Student: What is the target?

Tutor: It is a DUF433 domain-containing protein from Chloroflexota. The site combines a partly greasy, partly acidic helical surface with neighbouring loops that carry arginines.

Student: The binder is a nanobody, and both chains are numbered sequentially.

Target: MLKQFKPSDLVVEVVNGEPYKYYPLGEHVVMAPGVCGGRPTFKYTRLEVEIVLVDLKAGYSIDDVIVDFQRSNLTKEAVQEAIDLAQEAFLTSSKSALPAAV

Starting nanobody: EVQLVESGGGVVQPGGSLRLSCAASGSSLPVIVMAWYRQAPGKQRELVALILASGRTYSADSVKGRFTISRVNAKDTVYLQMNSLRPEDTALYYCYMLMTKGGIEFDYWGQGTLVTVSS

This is the structural model for those sequences.
Amino acid sequence: MLKQFKPSDLVVEVVNGEPYKYYPLGEHVVMAPGVCGGRPTFKYTRLEVEIVLVDLKAGYSIDDVIVDFQRSNLTKEAVQEAIDLAQEAFLTSSKSALPAAV
Amino acid sequence: EVQLVESGGGVVQPGGSLRLSCAASGSSLPVIVMAWYRQAPGKQRELVALILASGRTYSADSVKGRFTISRVNAKDTVYLQMNSLRPEDTALYYCYMLMTKGGIEFDYWGQGTLVTVSS
Repeated sequence: MLKQFKPSDLVVEVVNGEPYKYYPLGEHVVMAPGVCGGRPTFKYTRLEVEIVLVDLKAGYSIDDVIVDFQRSNLTKEAVQEAIDLAQEAFLTSSKSALPAAV
Repeated sequence: EVQLVESGGGVVQPGGSLRLSCAASGSSLPVIVMAWYRQAPGKQRELVALILASGRTYSADSVKGRFTISRVNAKDTVYLQMNSLRPEDTALYYCYMLMTKGGIEFDYWGQGTLVTVSS
């Protein structure tokens, strides 16, 4: 299971004169209440991690993905973090998939 | 203010075809993503297909080979061609666009167009 956030984990920044509130999953990936329903997005964007992951799943390289999302200023480091988070979530949740020993 | 207007939904028999369209009105902002989502009763909304500004496309495994997303280049209009329709394709279909202006991102949703596949 991914980290369970507490309300005190909320980070508040001022971006373009407005409050930007988020729960950090890492340096680049956040869950921001009020942005895409709080689903994982790249920090300072409305680009959901899901959309980037489906582009990778279609067989495109990280360099191709960066070009696809250059209008969101997506970086290689951000894409790598998204991959690492997905790997961690999968490996963590898979530990509970086996039935209990008889 | 950008508004997305969907059309093309309706009732169709299994094996039939429909073409959904979605047009952005109000202004022409640079597009990052255009997509179709669907939601059947009692289920979560799911991504059906997307097209990127580069022209690159993705279709969900459940519709791959049957649904094709496309865009008319000079327009903010996106289409979903749905072939070989099945009863399990029955859902509300929502158009989605992610756009940008001056480094600030805006996402827009259509109101949904109903597709019913039944005899």

How should I read the outcomes?

Tutor: All structures and effects here are a model's predictions, plausible but untested by experiment. Each variant is compared with the parent sequence, the best design up to that point.

Student: What does E105A+D107N do in CDR3?

Tutor: Predicted binding is far weaker. In the parent, E105 hydrogen-bonds to the target's S72 and R46 backbone, while D107 forms a salt bridge with R46. Without these acids the model finds no reliable binding pose, suggesting that one or both anchor the loop.

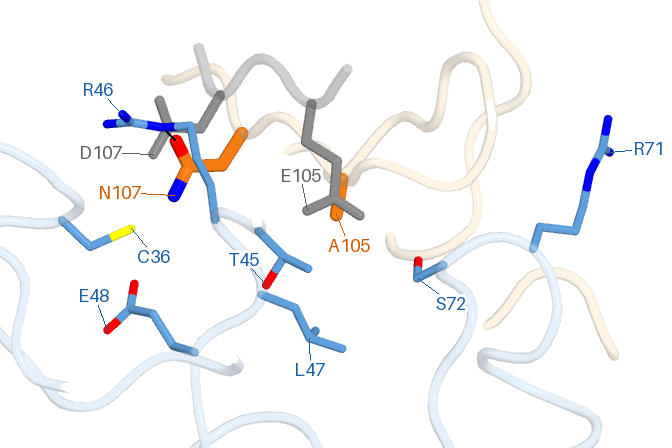
E105A+D107N, with old side chains in gray, new ones in orange and target residues, including T45, R46 and S72, in blue. Dashes in these pictures mark polar contacts in a single prediction; some don't hold up in repeat predictions, and the text doesn't count them.

Student: And F106L+D107E, in the same loop?

Tutor: Predicted affinity falls. Residue 106 only grazes the target's R46 either way. E107 keeps the salt bridge and reaches the target's C36, but the longer acid also approaches the target's E48, so repulsion may be the cost.

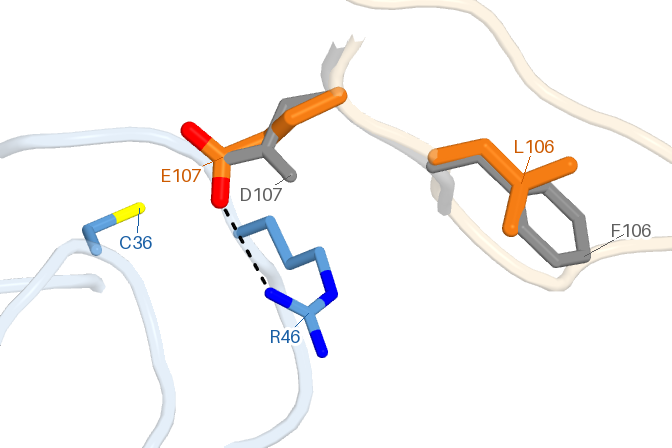
F106L+D107E beside target C36 and R46.

Student: What about A53P in CDR2?

Tutor: It is expected to enhance affinity, and it enters the parent sequence. Alanine and proline both just brush the target's R71, and the binder's T100 loses its contact there, so contacts don't explain the gain. Proline may stiffen the loop in a useful shape.

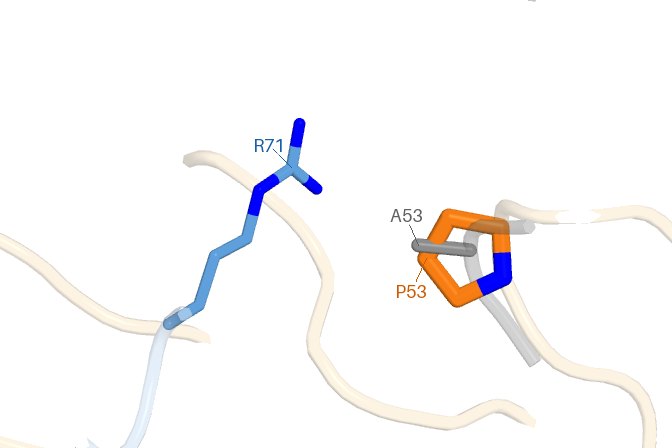
A53P near target R71.

Student: How does R56K in CDR2 fare?

Tutor: Predicted binding is about the same, so the parent stays. Arginine pairs with the target's D64 and D68 and rests against Y60. Lysine gives up D64 but keeps the others, which appears to be enough.

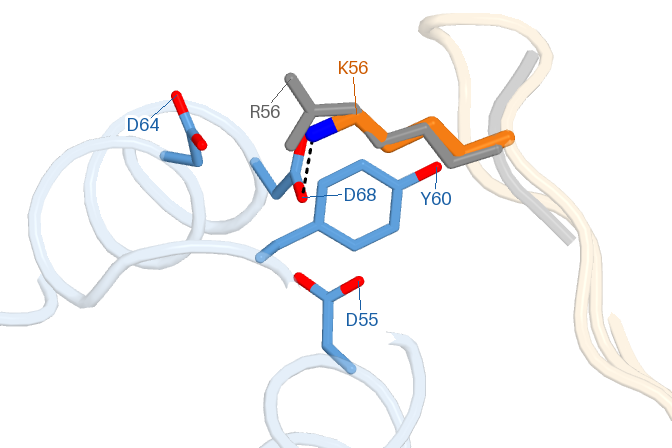
R56K with target D55, Y60, D64 and D68.

Student: What happens with E105D?

Tutor: This is expected to be a weaker binder. Aspartate keeps the hydrogen bonds to the target's R46 backbone and S72, but the binder's V31 loses its backbone hydrogen bond to the target's R71. Perhaps the shorter side chain shifts how the nanobody sits.

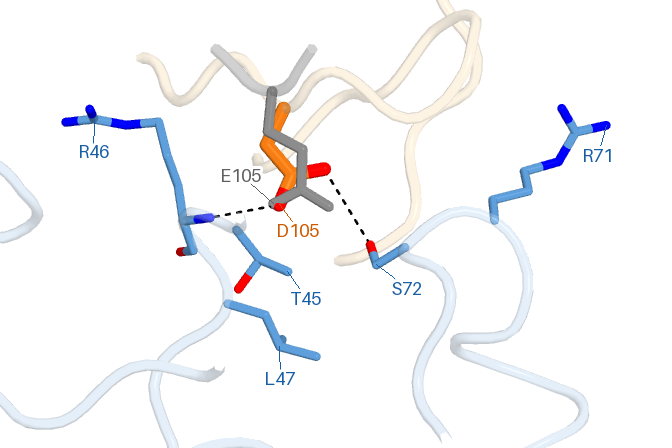
E105D beside target T45, R46 and S72.

Student: And L50V+E105Q?

Tutor: It scores far below the parent sequence. In CDR2, residue 50 stays at the fringe of the target's I51 and V54. Q105 retains glutamate's hydrogen bonds but lacks its charge, and the binder's P30 and V31 lose their hold on the target's R71. Losing an acid near arginines could matter, though the smaller valine may share the blame.

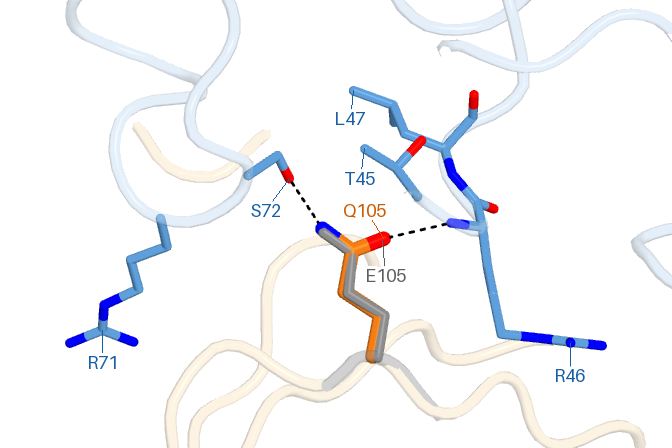
E105Q beside target T45, R46, R71 and S72.

Student: What about L50R+R56Y?

Tutor: Predicted affinity falls sharply, and no dependable pose emerges. R50 would put a charge by the target's greasy I51 and V54, while Y56 cannot form arginine's salt bridges to the target's D64 and D68. Either could be responsible.

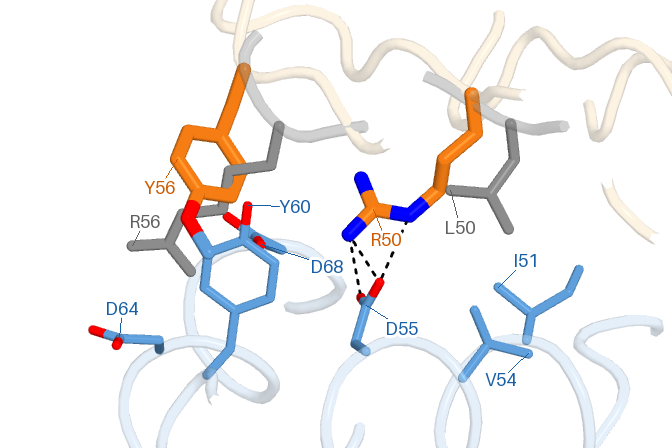
L50R+R56Y with target I51, V54, D64 and D68.

Student: How about V33Y+Y58L, in CDR1 and CDR2?

Tutor: This variant is expected to be a stronger binder and becomes the parent sequence. Y33 lies against the target's I51, as valine does. Y58 meets only the target's V54, whereas L58 also reaches D55 and Y60. The binder's framework L47 gains contact with I51 too. The pair may fit the helical surface more snugly, but their contributions aren't separated here.

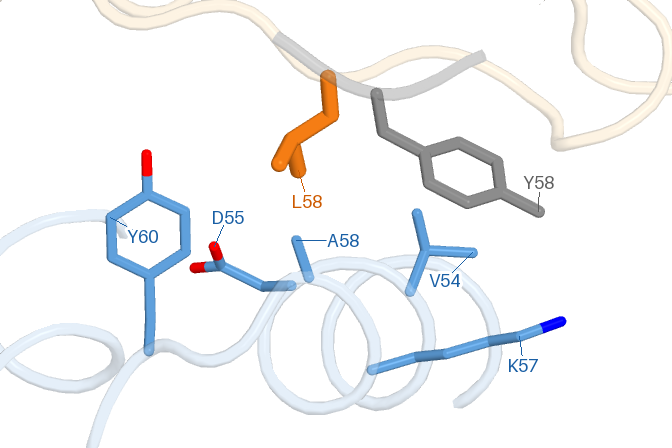
Y58L against target V54, D55 and Y60.

Student: What does D107F do?

Tutor: It is expected to reduce affinity. Phenylalanine still lies against the target's R46 but cannot form the salt bridge, so contact alone seems a poor substitute for charge pairing.

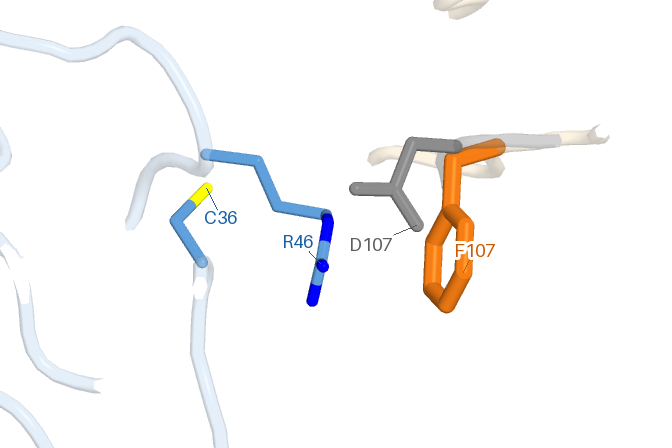
D107F near target C36 and R46.

Student: And L29G+E105D?

Tutor: Predicted affinity is essentially unchanged, and the parent is kept. Residue 29 in CDR1 has no lasting target contact in either form. D105 loses the target's S72 but holds the R46 backbone. Since E105D alone scores below an earlier parent, its cost may depend on the surrounding sequence, including G29.

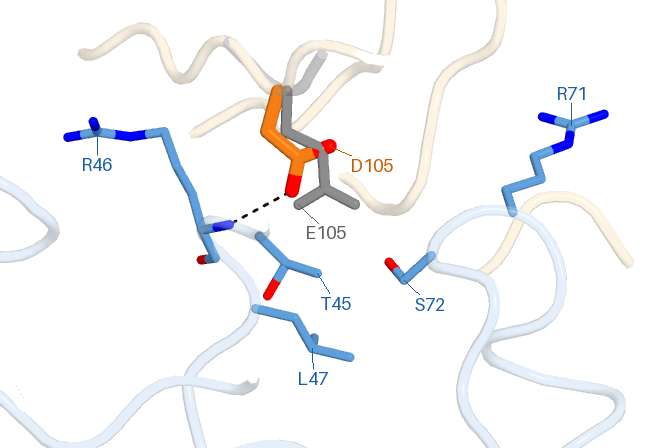
E105D with target T45, R46 and S72.

Student: What about I32N+R56H?

Tutor: Predicted binding is much weaker. In CDR1, N32 stays against the target's R71 and adds a hydrogen bond to S72. H56 hydrogen-bonds to the target's D55 and D68, but histidine is mostly neutral and the D68 salt bridge is gone. The new bonds apparently can't offset losing that charge, the greasy isoleucine, or both.

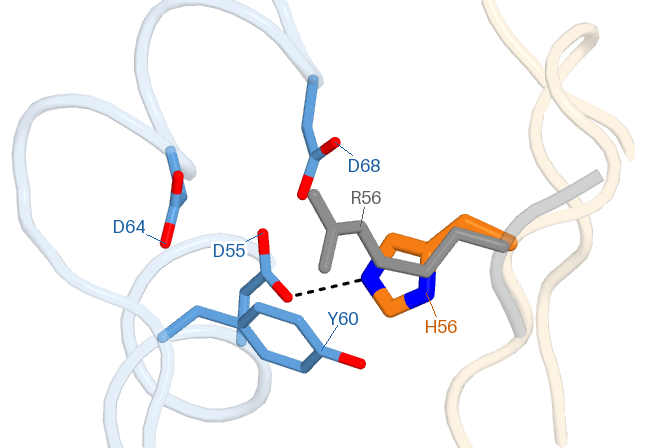
R56H with target D55, Y60 and D68.

Student: How does Y33V+T100E fare?

Tutor: It scores below the parent sequence. In CDR3, E100 forms a salt bridge with the target's R71, which threonine hardly reaches. However, the binder's V31 and P53 lose their R71 contacts, and V33 only skims the target's I51 and F69. Looser packing or a disturbed R71 may outweigh the bridge.

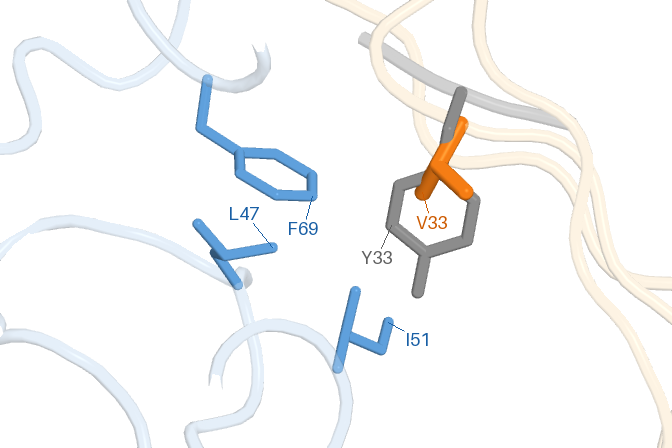
Y33V near target L47, I51 and F69.

Student: And Y33V+R56N?

Tutor: This is expected to be a far weaker binder. V33 again makes only slight contact with the target's I51. N56 stays against the target's Y60, but a hydrogen bond replaces the D68 salt bridge. The drop is larger than with Y33V+T100E, consistent with a need for positive charge at 56.

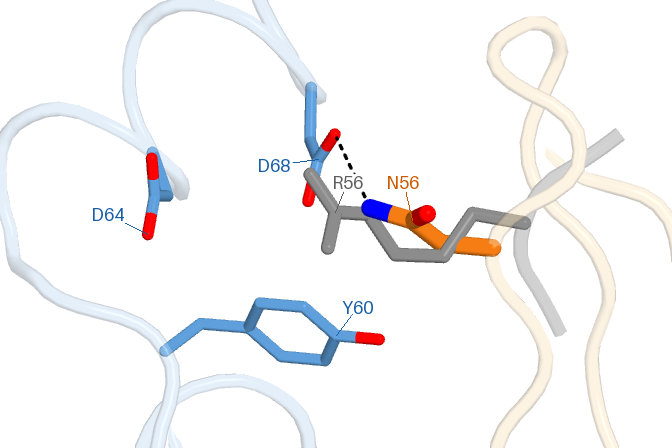
R56N with target Y60, D64 and D68.

Student: What happens with P30L+R56K?

Tutor: Predicted affinity rises, and both mutations join the parent sequence. K56 bridges to the target's D55 as well as D68 and stays against Y60. In CDR1, L30 touches the target's R71 less than proline does, while the binder's Y33 gains contact with the target's L47. R56K alone makes no clear difference in an earlier parent, so the gain could come from L30, the combination or the changed background.

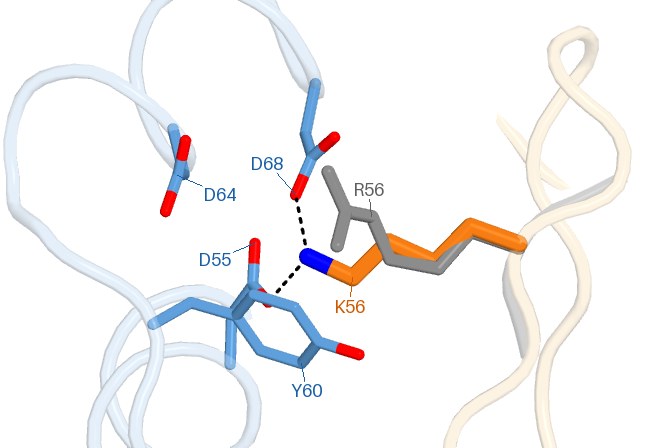
R56K among target D55, Y60, D64 and D68.

Student: What about F106L alone?

Tutor: It scores level with the parent sequence and isn't kept. Both side chains merely graze the target's R46. This points to D107E as the likelier cause of the loss with F106L+D107E, although the parent differs.

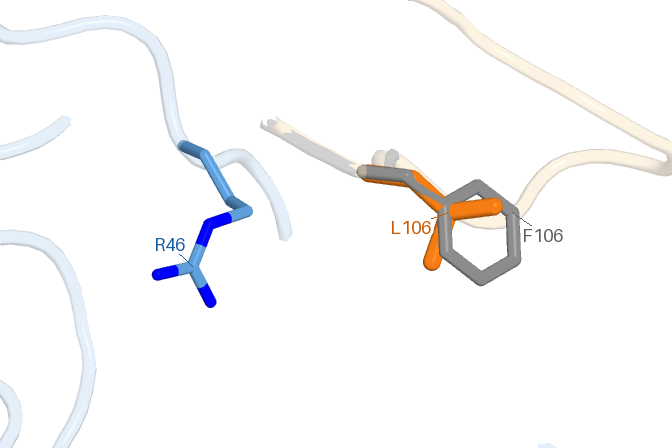
F106L near target R46.

Student: And F106N?

Tutor: Predicted binding hardly changes, so F106 stays. Polar asparagine has the same marginal contact with the target's R46, suggesting that this position contributes little to the interface.

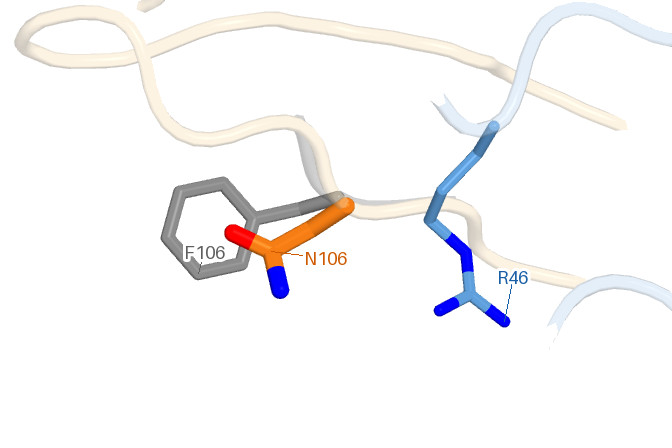
F106N near target R46.

Student: How about L30S+Y33V?

Tutor: The pair is expected to reduce affinity. Residue 30 remains at the edge of the target's R71. Y33 rests against the target's L47 and I51, whereas V33 only brushes I51 and F69. Every variant restoring this valine scores below its parent, which suggests bulk helps, though each carries another mutation.

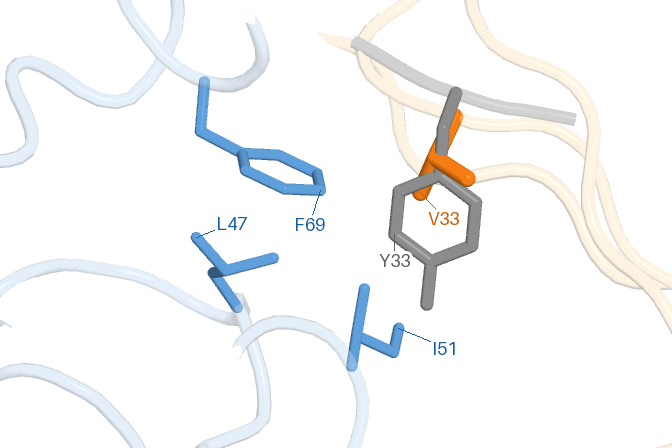
Y33V beside target L47, I51 and F69.

Student: What does T100E+E105H do?

Tutor: Predicted binding is weaker. E100 again forms a salt bridge with the target's R71, and the binder's P53 again loses contact there. H105 keeps the hydrogen bond to the target's R46 backbone but gives up the S72 bond and the negative charge, which may cost more than E100 brings.

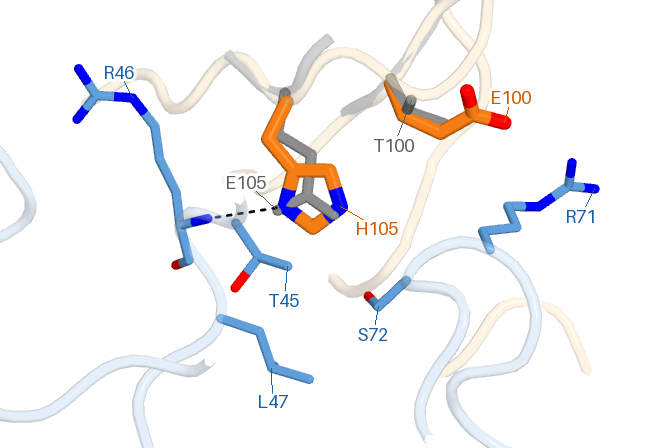
T100E+E105H with target R46, R71 and S72.

Student: Which design comes out best overall?

Tutor: The one carrying P30L+V33Y+A53P+R56K+Y58L. It is expected to be a much stronger binder than the start, and its interface is modelled with confidence.

Final nanobody: EVQLVESGGGVVQPGGSLRLSCAASGSSLLVIYMAWYRQAPGKQRELVALILPSGKTLSADSVKGRFTISRVNAKDTVYLQMNSLRPEDTALYYCYMLMTKGGIEFDYWGQGTLVTVSS

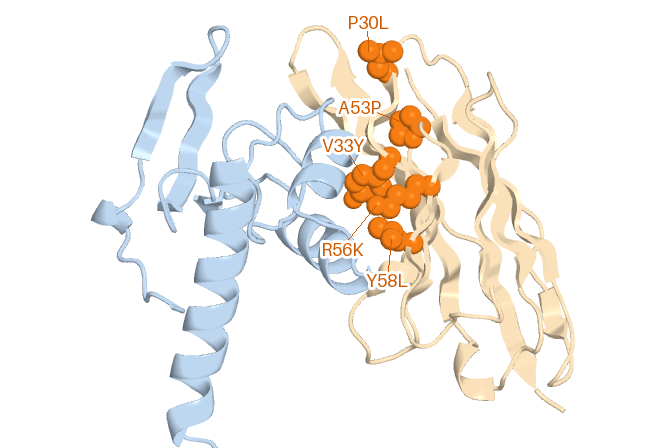
The final complex, with the target in pale blue, the binder in pale orange and side chains that differ from the start as orange spheres.

Student: So what does this target want from a binder?

Tutor: The predictions favor a greasy centre flanked by matched charges. The binder's Y33, L47, L50 and L58 cover the surface around the target's I51 and V54, with tyrosine at 33 and leucine at 58 favored as a pair. The binder's L52 meets the target's F69, and proline is preferred to alanine at 53. Near the target's R71, the binder's V31 supplies a backbone hydrogen bond and I32 a nonpolar contact.

On one flank, the predictions favor lysine or arginine at binder position 56, facing the target's D55 and D68. On the other, they favor the binder's E105 against the target's R46 backbone and S72, with the short acid D107 paired to R46. Binder position 106 appears tolerant.

The changes to avoid, going by these predictions, are removing those charges, lengthening the acid at 107 toward the target's E48, shrinking Y33, and probably putting a charge at 50. Most of that evidence comes from paired mutations. An added salt bridge from 100 to the target's R71 doesn't improve either variant that carries it, so a new contact should be weighed against what is lost around it.